# Substitutions in a minibinder against a Nitrososphaeria monooxygenase

The target is antibiotic biosynthesis monooxygenase from Nitrososphaeria.

Target sequence: MEKTNENSSFRVLATLEAKSESRQELMDFLVSLVIPARKEEGNISYDLYRSTQNPNEFLFDEVWRTKGDFDRHYDSLKSQNNRERVRGLLAKPLEINTYLRVTE

Starting binder: MSRARRIQREYLRLERRFRRIAREARRRGLSREEILRRVEAEIERLIREAKRAGKSTGAYDSLLLAAGQLFSD

Folding the sequences together gives this model.
């Protein structure tokens, strides 16, 4: 059985919650990721938002051509230096949810 | 000018600087691996300097992460 008419772009919503004392440091780092991420092969869009309900919460809304493109991006972010820095700034583990478009 | 815009402008300035460094090293015959090693070491040095000066390191951290992009045209 074949999926006709589906475009398989891959959407990622990544939620980060900073420790209150580290909010600015986390935000600065996340902002600096945007331009290089948009230059990666397979990136369609990459946007950073701050929650209007929790000032310590940030959201990346990412769209990639394929899951593999996102996986390569995410693997690069998990380097030891990057992981240790970000982990120390977060109040909770990073939450990642992924989606396929349903509507045309 | 917003803080986010200043950080992004700083990232772009650093990216241009290090692309220039990589191009010069390539003209001198250095391999991609050697150039990357040298660029990463210099970025790490800048991170240490920023920490000593009490400055944000975010743009440098992201540049270090994205150093492989310096070879794309």

Every structure and effect on binding described here comes from computation, not experiment.

## Aspartate 61 to glutamate

Problem: Asp61, in the binder's third helix, lies against target Phe29 and forms a salt bridge with Arg85. Is the glutamate mutant predicted to bind worse than the starting design?

Solution: No, better. Glu61 keeps the same partners, perhaps reaching them more comfortably with its longer side chain. This mutant becomes the template, the best design so far, on which further substitutions are made.

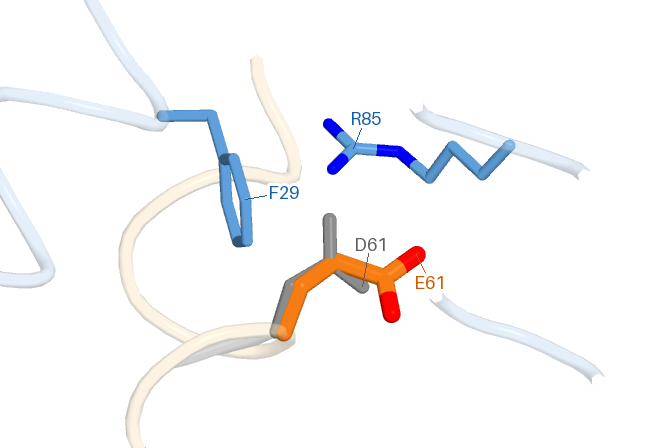
Aspartate 61 to glutamate, with the old side chain gray, the new one orange, and target Phe29 and Arg85 blue. In every panel, a dashed line is a polar contact in that particular model; the text follows the consensus of the predictions, so the two can differ.

## Glutamate 15 to aspartate

Problem: Glu15, in the binder's first helix, forms a salt bridge with target Lys39. Does aspartate make a worse binder in the model?

Solution: Yes, and the template stays. The bridge survives, and binder Ser62 gains a hydrogen bond to the target's Leu33 backbone, so the contacts do not explain the loss.

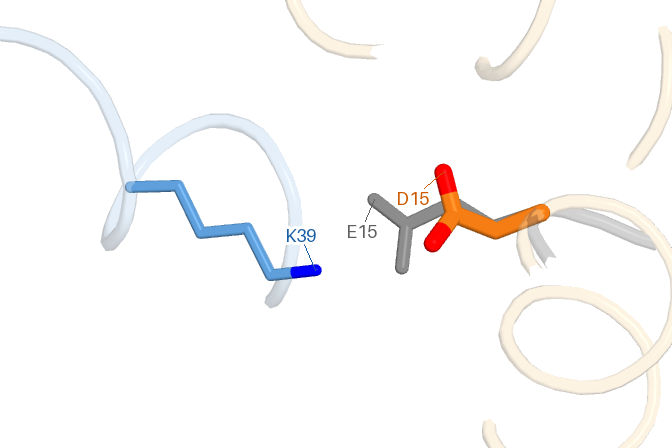
Glutamate 15 to aspartate, beside target Lys39.

## Glycine 58 to alanine

Problem: Gly58, in the third helix, hydrogen-bonds through its backbone to target Ser32. Would alanine be expected to bind better or worse?

Solution: Better, and it joins the template. Ala58 keeps the bond and adds contact with target Asp28, possibly filling a small gap with its methyl group.

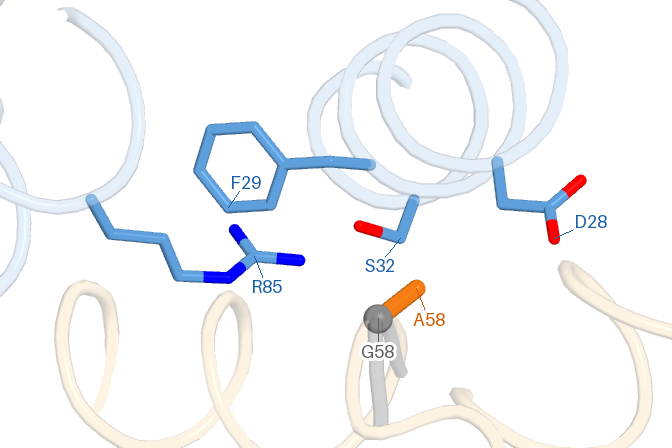
Glycine 58 to alanine, near target Asp28 and Ser32.

## Leucine 12 to methionine

Problem: Leu12, in the first helix, rests against target Ile35. With methionine, is predicted binding stronger or weaker?

Solution: Weaker, so leucine stays. Met12 still meets Ile35, but binder Gln69 trades its packing and hydrogen bond with target Pro36 for contact with Glu40. That shift, or methionine's flexibility, may be responsible.

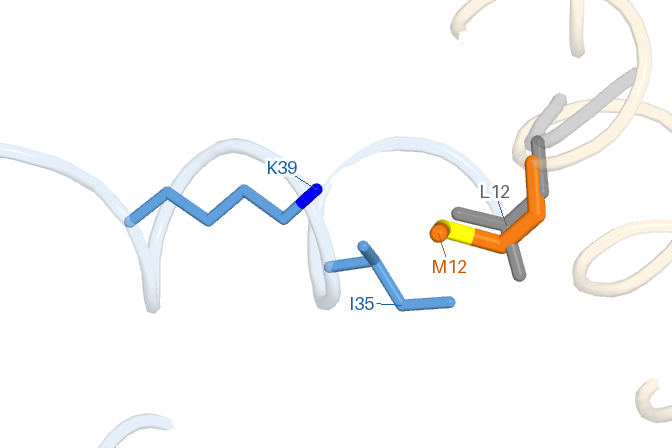
Leucine 12 to methionine, near target Ile35 and Lys39.

## Glutamate 15 to lysine

Problem: Lysine reverses the charge of binder Glu15, which pairs with target Lys39. Is modelled binding tighter, looser or the same?

Solution: Far looser, and glutamate stays. The salt bridge disappears and Lys15 only grazes Lys39. Replacing attraction with repulsion probably explains the large loss.

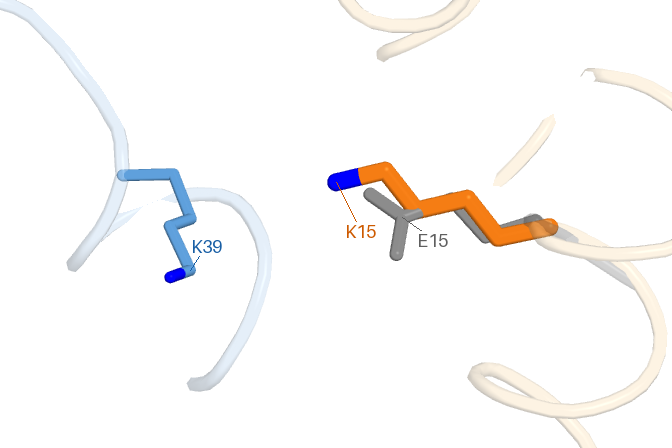
Glutamate 15 to lysine, beside target Lys39.

## Alanine 66 to phenylalanine

Problem: Ala66, in the third helix, scarcely reaches target Pro36. Is the phenylalanine mutant predicted to bind worse than the template?

Solution: No, better, and it is carried forward. The ring settles against target Pro36, Glu40 and Leu77, probably burying surface that alanine leaves open.

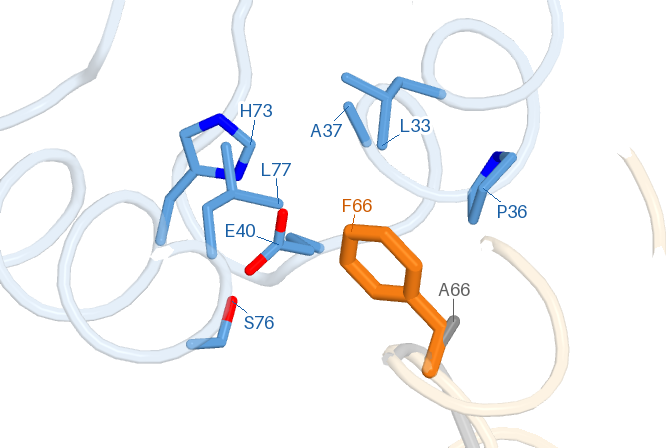
Alanine 66 to phenylalanine, among target Pro36, Glu40 and Leu77.

## Phenylalanine 66 to leucine

Problem: Binder Phe66 now spans target Pro36, Glu40 and Leu77. Is computed binding worse with leucine?

Solution: Yes, far worse, so phenylalanine stays. Leu66 retains only Pro36. Binder Leu65 picks up Leu77 and binder Gln69 hydrogen-bonds to Glu40, but these apparently cannot replace the broad ring.

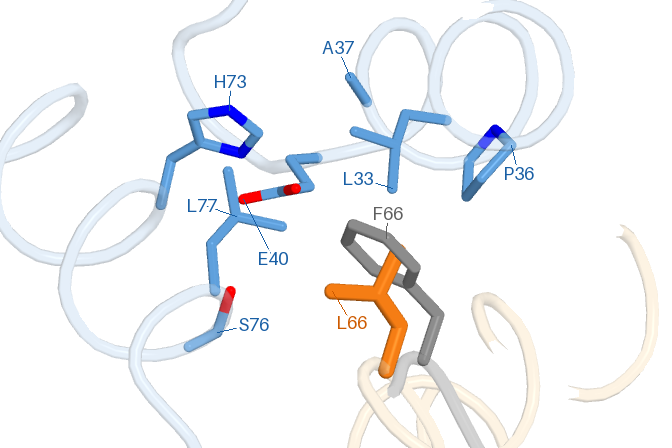
Phenylalanine 66 to leucine, among target Pro36, Glu40 and Leu77.

## Leucine 65 to tyrosine

Problem: Leu65, in the template's third helix, touches target Phe29 and Asn82. Would tyrosine be expected to bind better or worse?

Solution: Worse, and leucine remains. Tyr65 meets target Gln80 and hydrogen-bonds to Asn82, but both it and binder Glu61 lose Phe29. The polar gain may not repay the lost nonpolar packing.

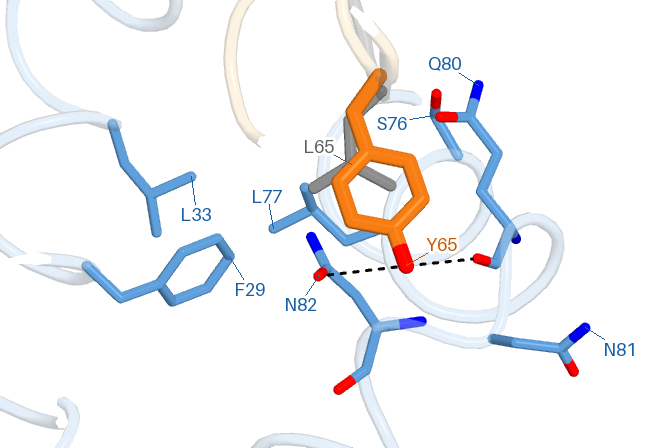
Leucine 65 to tyrosine, near target Phe29, Gln80 and Asn82.

## Tyrosine 11 to methionine

Problem: Tyr11, in the first helix, covers target Ile35 and Pro36. Does methionine give stronger or weaker predicted binding?

Solution: Weaker, so tyrosine stays. Met11 touches target Ser32 and Pro36 but leaves Ile35, suggesting that a ring covers this nonpolar patch better than a flexible chain.

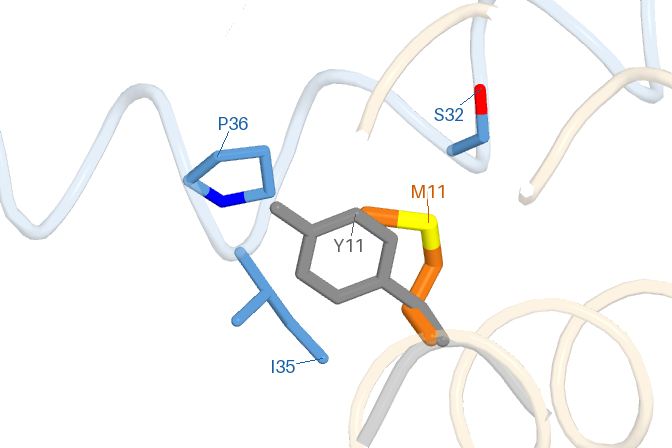
Tyrosine 11 to methionine, near target Ser32, Ile35 and Pro36.

## Glutamine 69 to phenylalanine

Problem: Gln69, in the third helix, leans on target Pro36 and hydrogen-bonds to its backbone. With phenylalanine, is modelled binding tighter, looser or the same?

Solution: Looser, and glutamine is kept. Phe69 touches target Pro36, Lys39 and Glu40, but its ring cannot donate the hydrogen bond, which likely matters more than the wider contact.

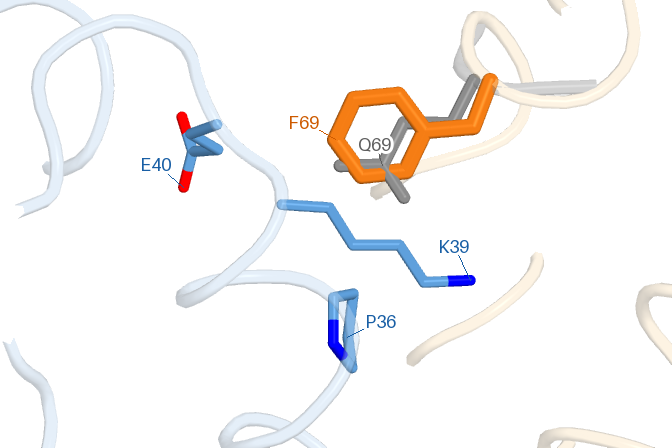
Glutamine 69 to phenylalanine, near target Pro36, Lys39 and Glu40.

## Alanine 58 to glycine

Problem: Binder Ala58 touches target Asp28 and bonds through its backbone to Ser32. Is the glycine mutant predicted to bind worse?

Solution: No, they are comparable, and the template keeps alanine. The backbone bond persists, while binder Ser56 takes over packing against Asp28 from Ala58 and Arg3. The methyl group's earlier benefit may depend on its surroundings.

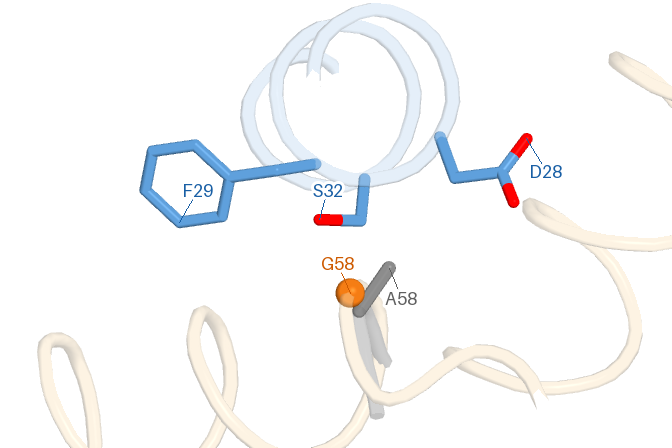
Alanine 58 to glycine, near target Asp28 and Ser32.

## Leucine 65 to valine

Problem: Binder Leu65 sits against target Phe29 and Asn82. Does the smaller valine make a worse binder in the model?

Solution: No, about the same, and leucine stays. Val65 meets target Ser76, Leu77 and Asn82, while binder Phe66 loses Leu77. The new packing seems to offset what is lost.

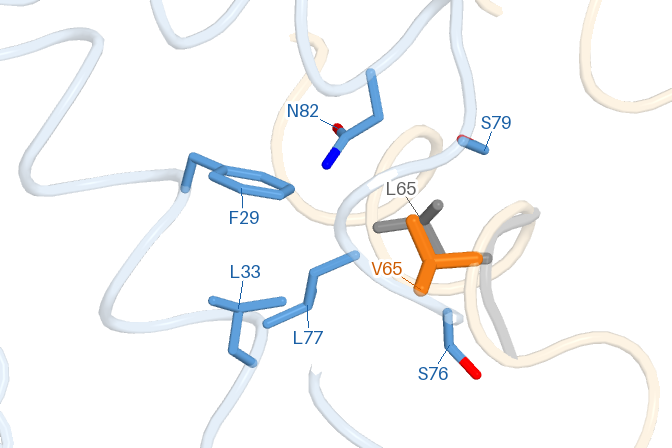
Leucine 65 to valine, near target Phe29, Ser76, Leu77 and Asn82.

## Phenylalanine 66 to tryptophan

Problem: Binder Phe66 lies against target Pro36, Glu40 and Leu77. Would the larger tryptophan be expected to bind better or worse?

Solution: Worse, so phenylalanine remains. Trp66 keeps those partners, adds target Leu33, Ala37 and His73, and hydrogen-bonds to Glu40. These gains leave the result unexplained, though crowding is possible.

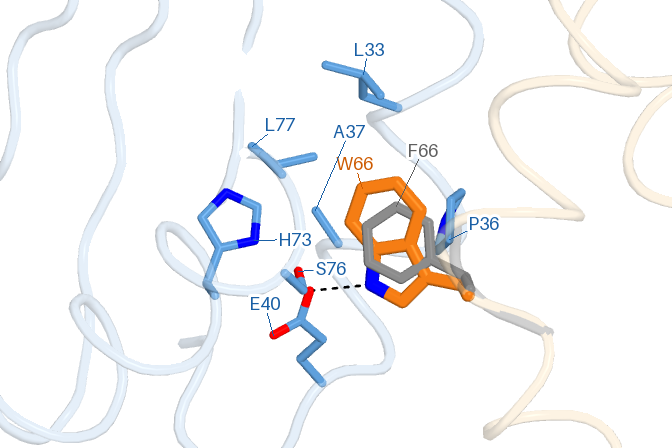
Phenylalanine 66 to tryptophan, among target Leu33, Pro36, Glu40 and His73.

## Tyrosine 11 to phenylalanine

Problem: Binder Tyr11 rests on target Ile35 and Pro36. If phenylalanine replaces it, is predicted binding stronger or weaker?

Solution: Neither, and the template is unchanged. Phe11 keeps both partners, suggesting that the ring does the work and the hydroxyl is dispensable.

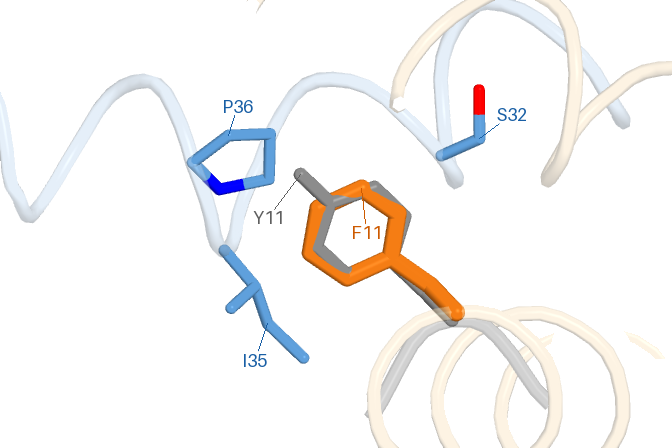
Tyrosine 11 to phenylalanine, beside target Ile35 and Pro36.

## Isoleucine 7 to alanine

Problem: Ile7, in the first helix, contacts target Asp28, Val31 and Ser32. With alanine, is modelled binding tighter, looser or the same?

Solution: Looser, so isoleucine stays. Ala7 merely brushes Val31, binder Arg3 loses packing against Asp28, and binder Ser62 loses a hydrogen bond to Ser32. Isoleucine's bulk probably supports these neighboring contacts too.

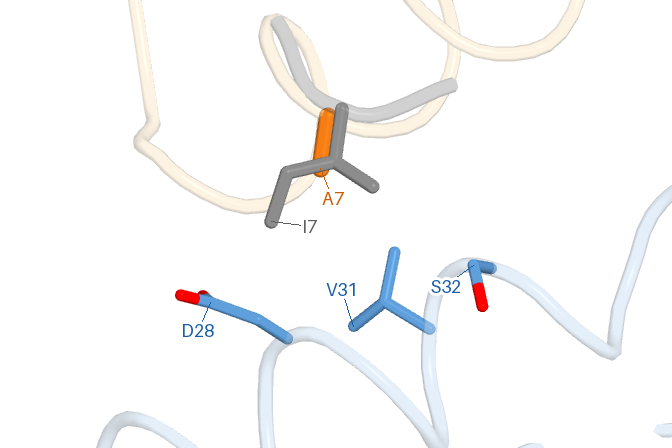
Isoleucine 7 to alanine, near target Asp28, Val31 and Ser32.

## Alanine 58 to methionine

Problem: Binder Ala58 sits against target Asp28, its backbone bonded to Ser32. Is the methionine mutant predicted to bind worse?

Solution: Yes, far worse, and alanine stays. Met58 reaches target Glu25, Asp28 and Phe29 but loses the backbone bond. Binder Ser62 also loses a bond to Ser32, and binder Glu61 leaves Phe29. The long side chain may wedge the helices apart.

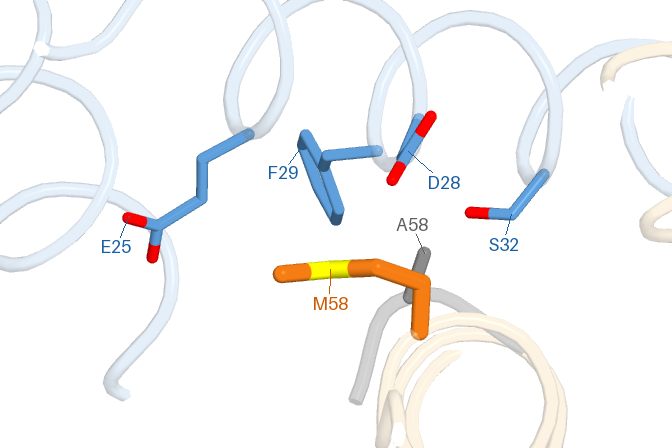
Alanine 58 to methionine, near target Glu25, Asp28, Phe29 and Ser32.

## Alanine 58 to tyrosine

Problem: Tyrosine puts a ring where binder Ala58 meets target Asp28 and Ser32. Would this mutant be expected to bind better or worse?

Solution: Worse, and alanine remains. Tyr58 hydrogen-bonds to target Glu25 and touches Asp28, Phe29 and Arg85, but the backbone bond to Ser32 goes. Binder Glu61 and Leu65 both lose Phe29, so bulk again appears to displace useful contacts.

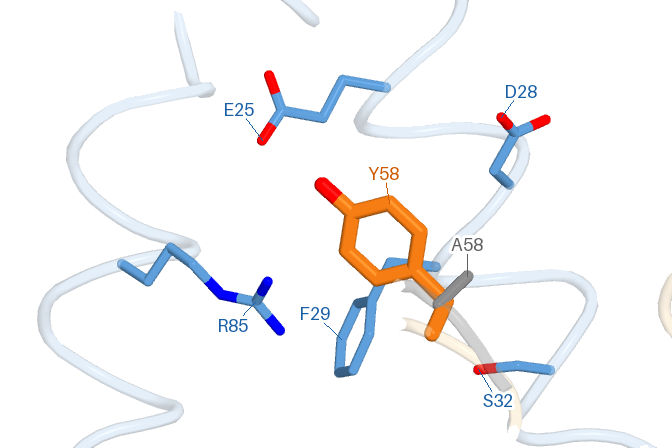
Alanine 58 to tyrosine, near target Glu25, Phe29, Ser32 and Arg85.

## What this target wants from a binder

The best design combines aspartate 61 to glutamate, glycine 58 to alanine and alanine 66 to phenylalanine. It is predicted to bind far better than the start, with a confidently modelled interface.

Final binder: MSRARRIQREYLRLERRFRRIAREARRRGLSREEILRRVEAEIERLIREAKRAGKSTAAYESLLLFAGQLFSD

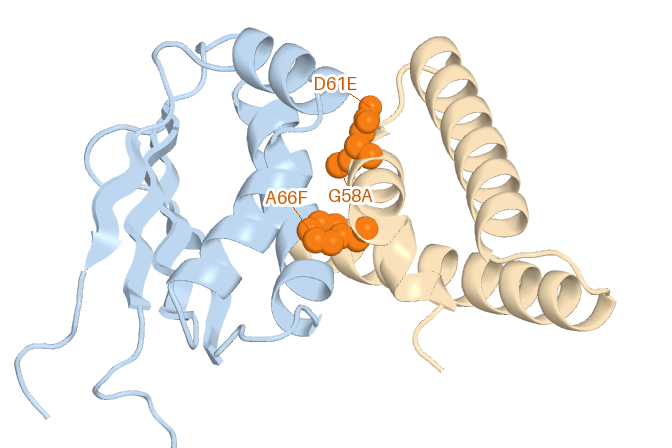
The final complex, with the target pale blue, the binder pale orange and the substituted side chains as orange spheres.

On the binder's first helix, the predictions favor nonpolar cover for target Val31, Ile35 and Pro36: isoleucine at 7, tyrosine or phenylalanine at 11, and leucine at 12. Opposite target Lys39, they prefer glutamate at 15 to aspartate, and strongly disfavor lysine.

On the third helix, they favor a small residue at 58, preserving the backbone bond to target Ser32, which binder Ser62 also engages. Glutamate suits 61, facing target Arg85, and leucine or valine suits 65. Phenylalanine fits best at 66, between target Pro36 and Leu77, while glutamine at 69 supplies a hydrogen bond to the Pro36 backbone.

The predictions discourage adding bulk merely to touch more surface. Methionine or tyrosine at 58, tryptophan at 66 and phenylalanine at 69 all reach more of the target, yet each is expected to bind worse.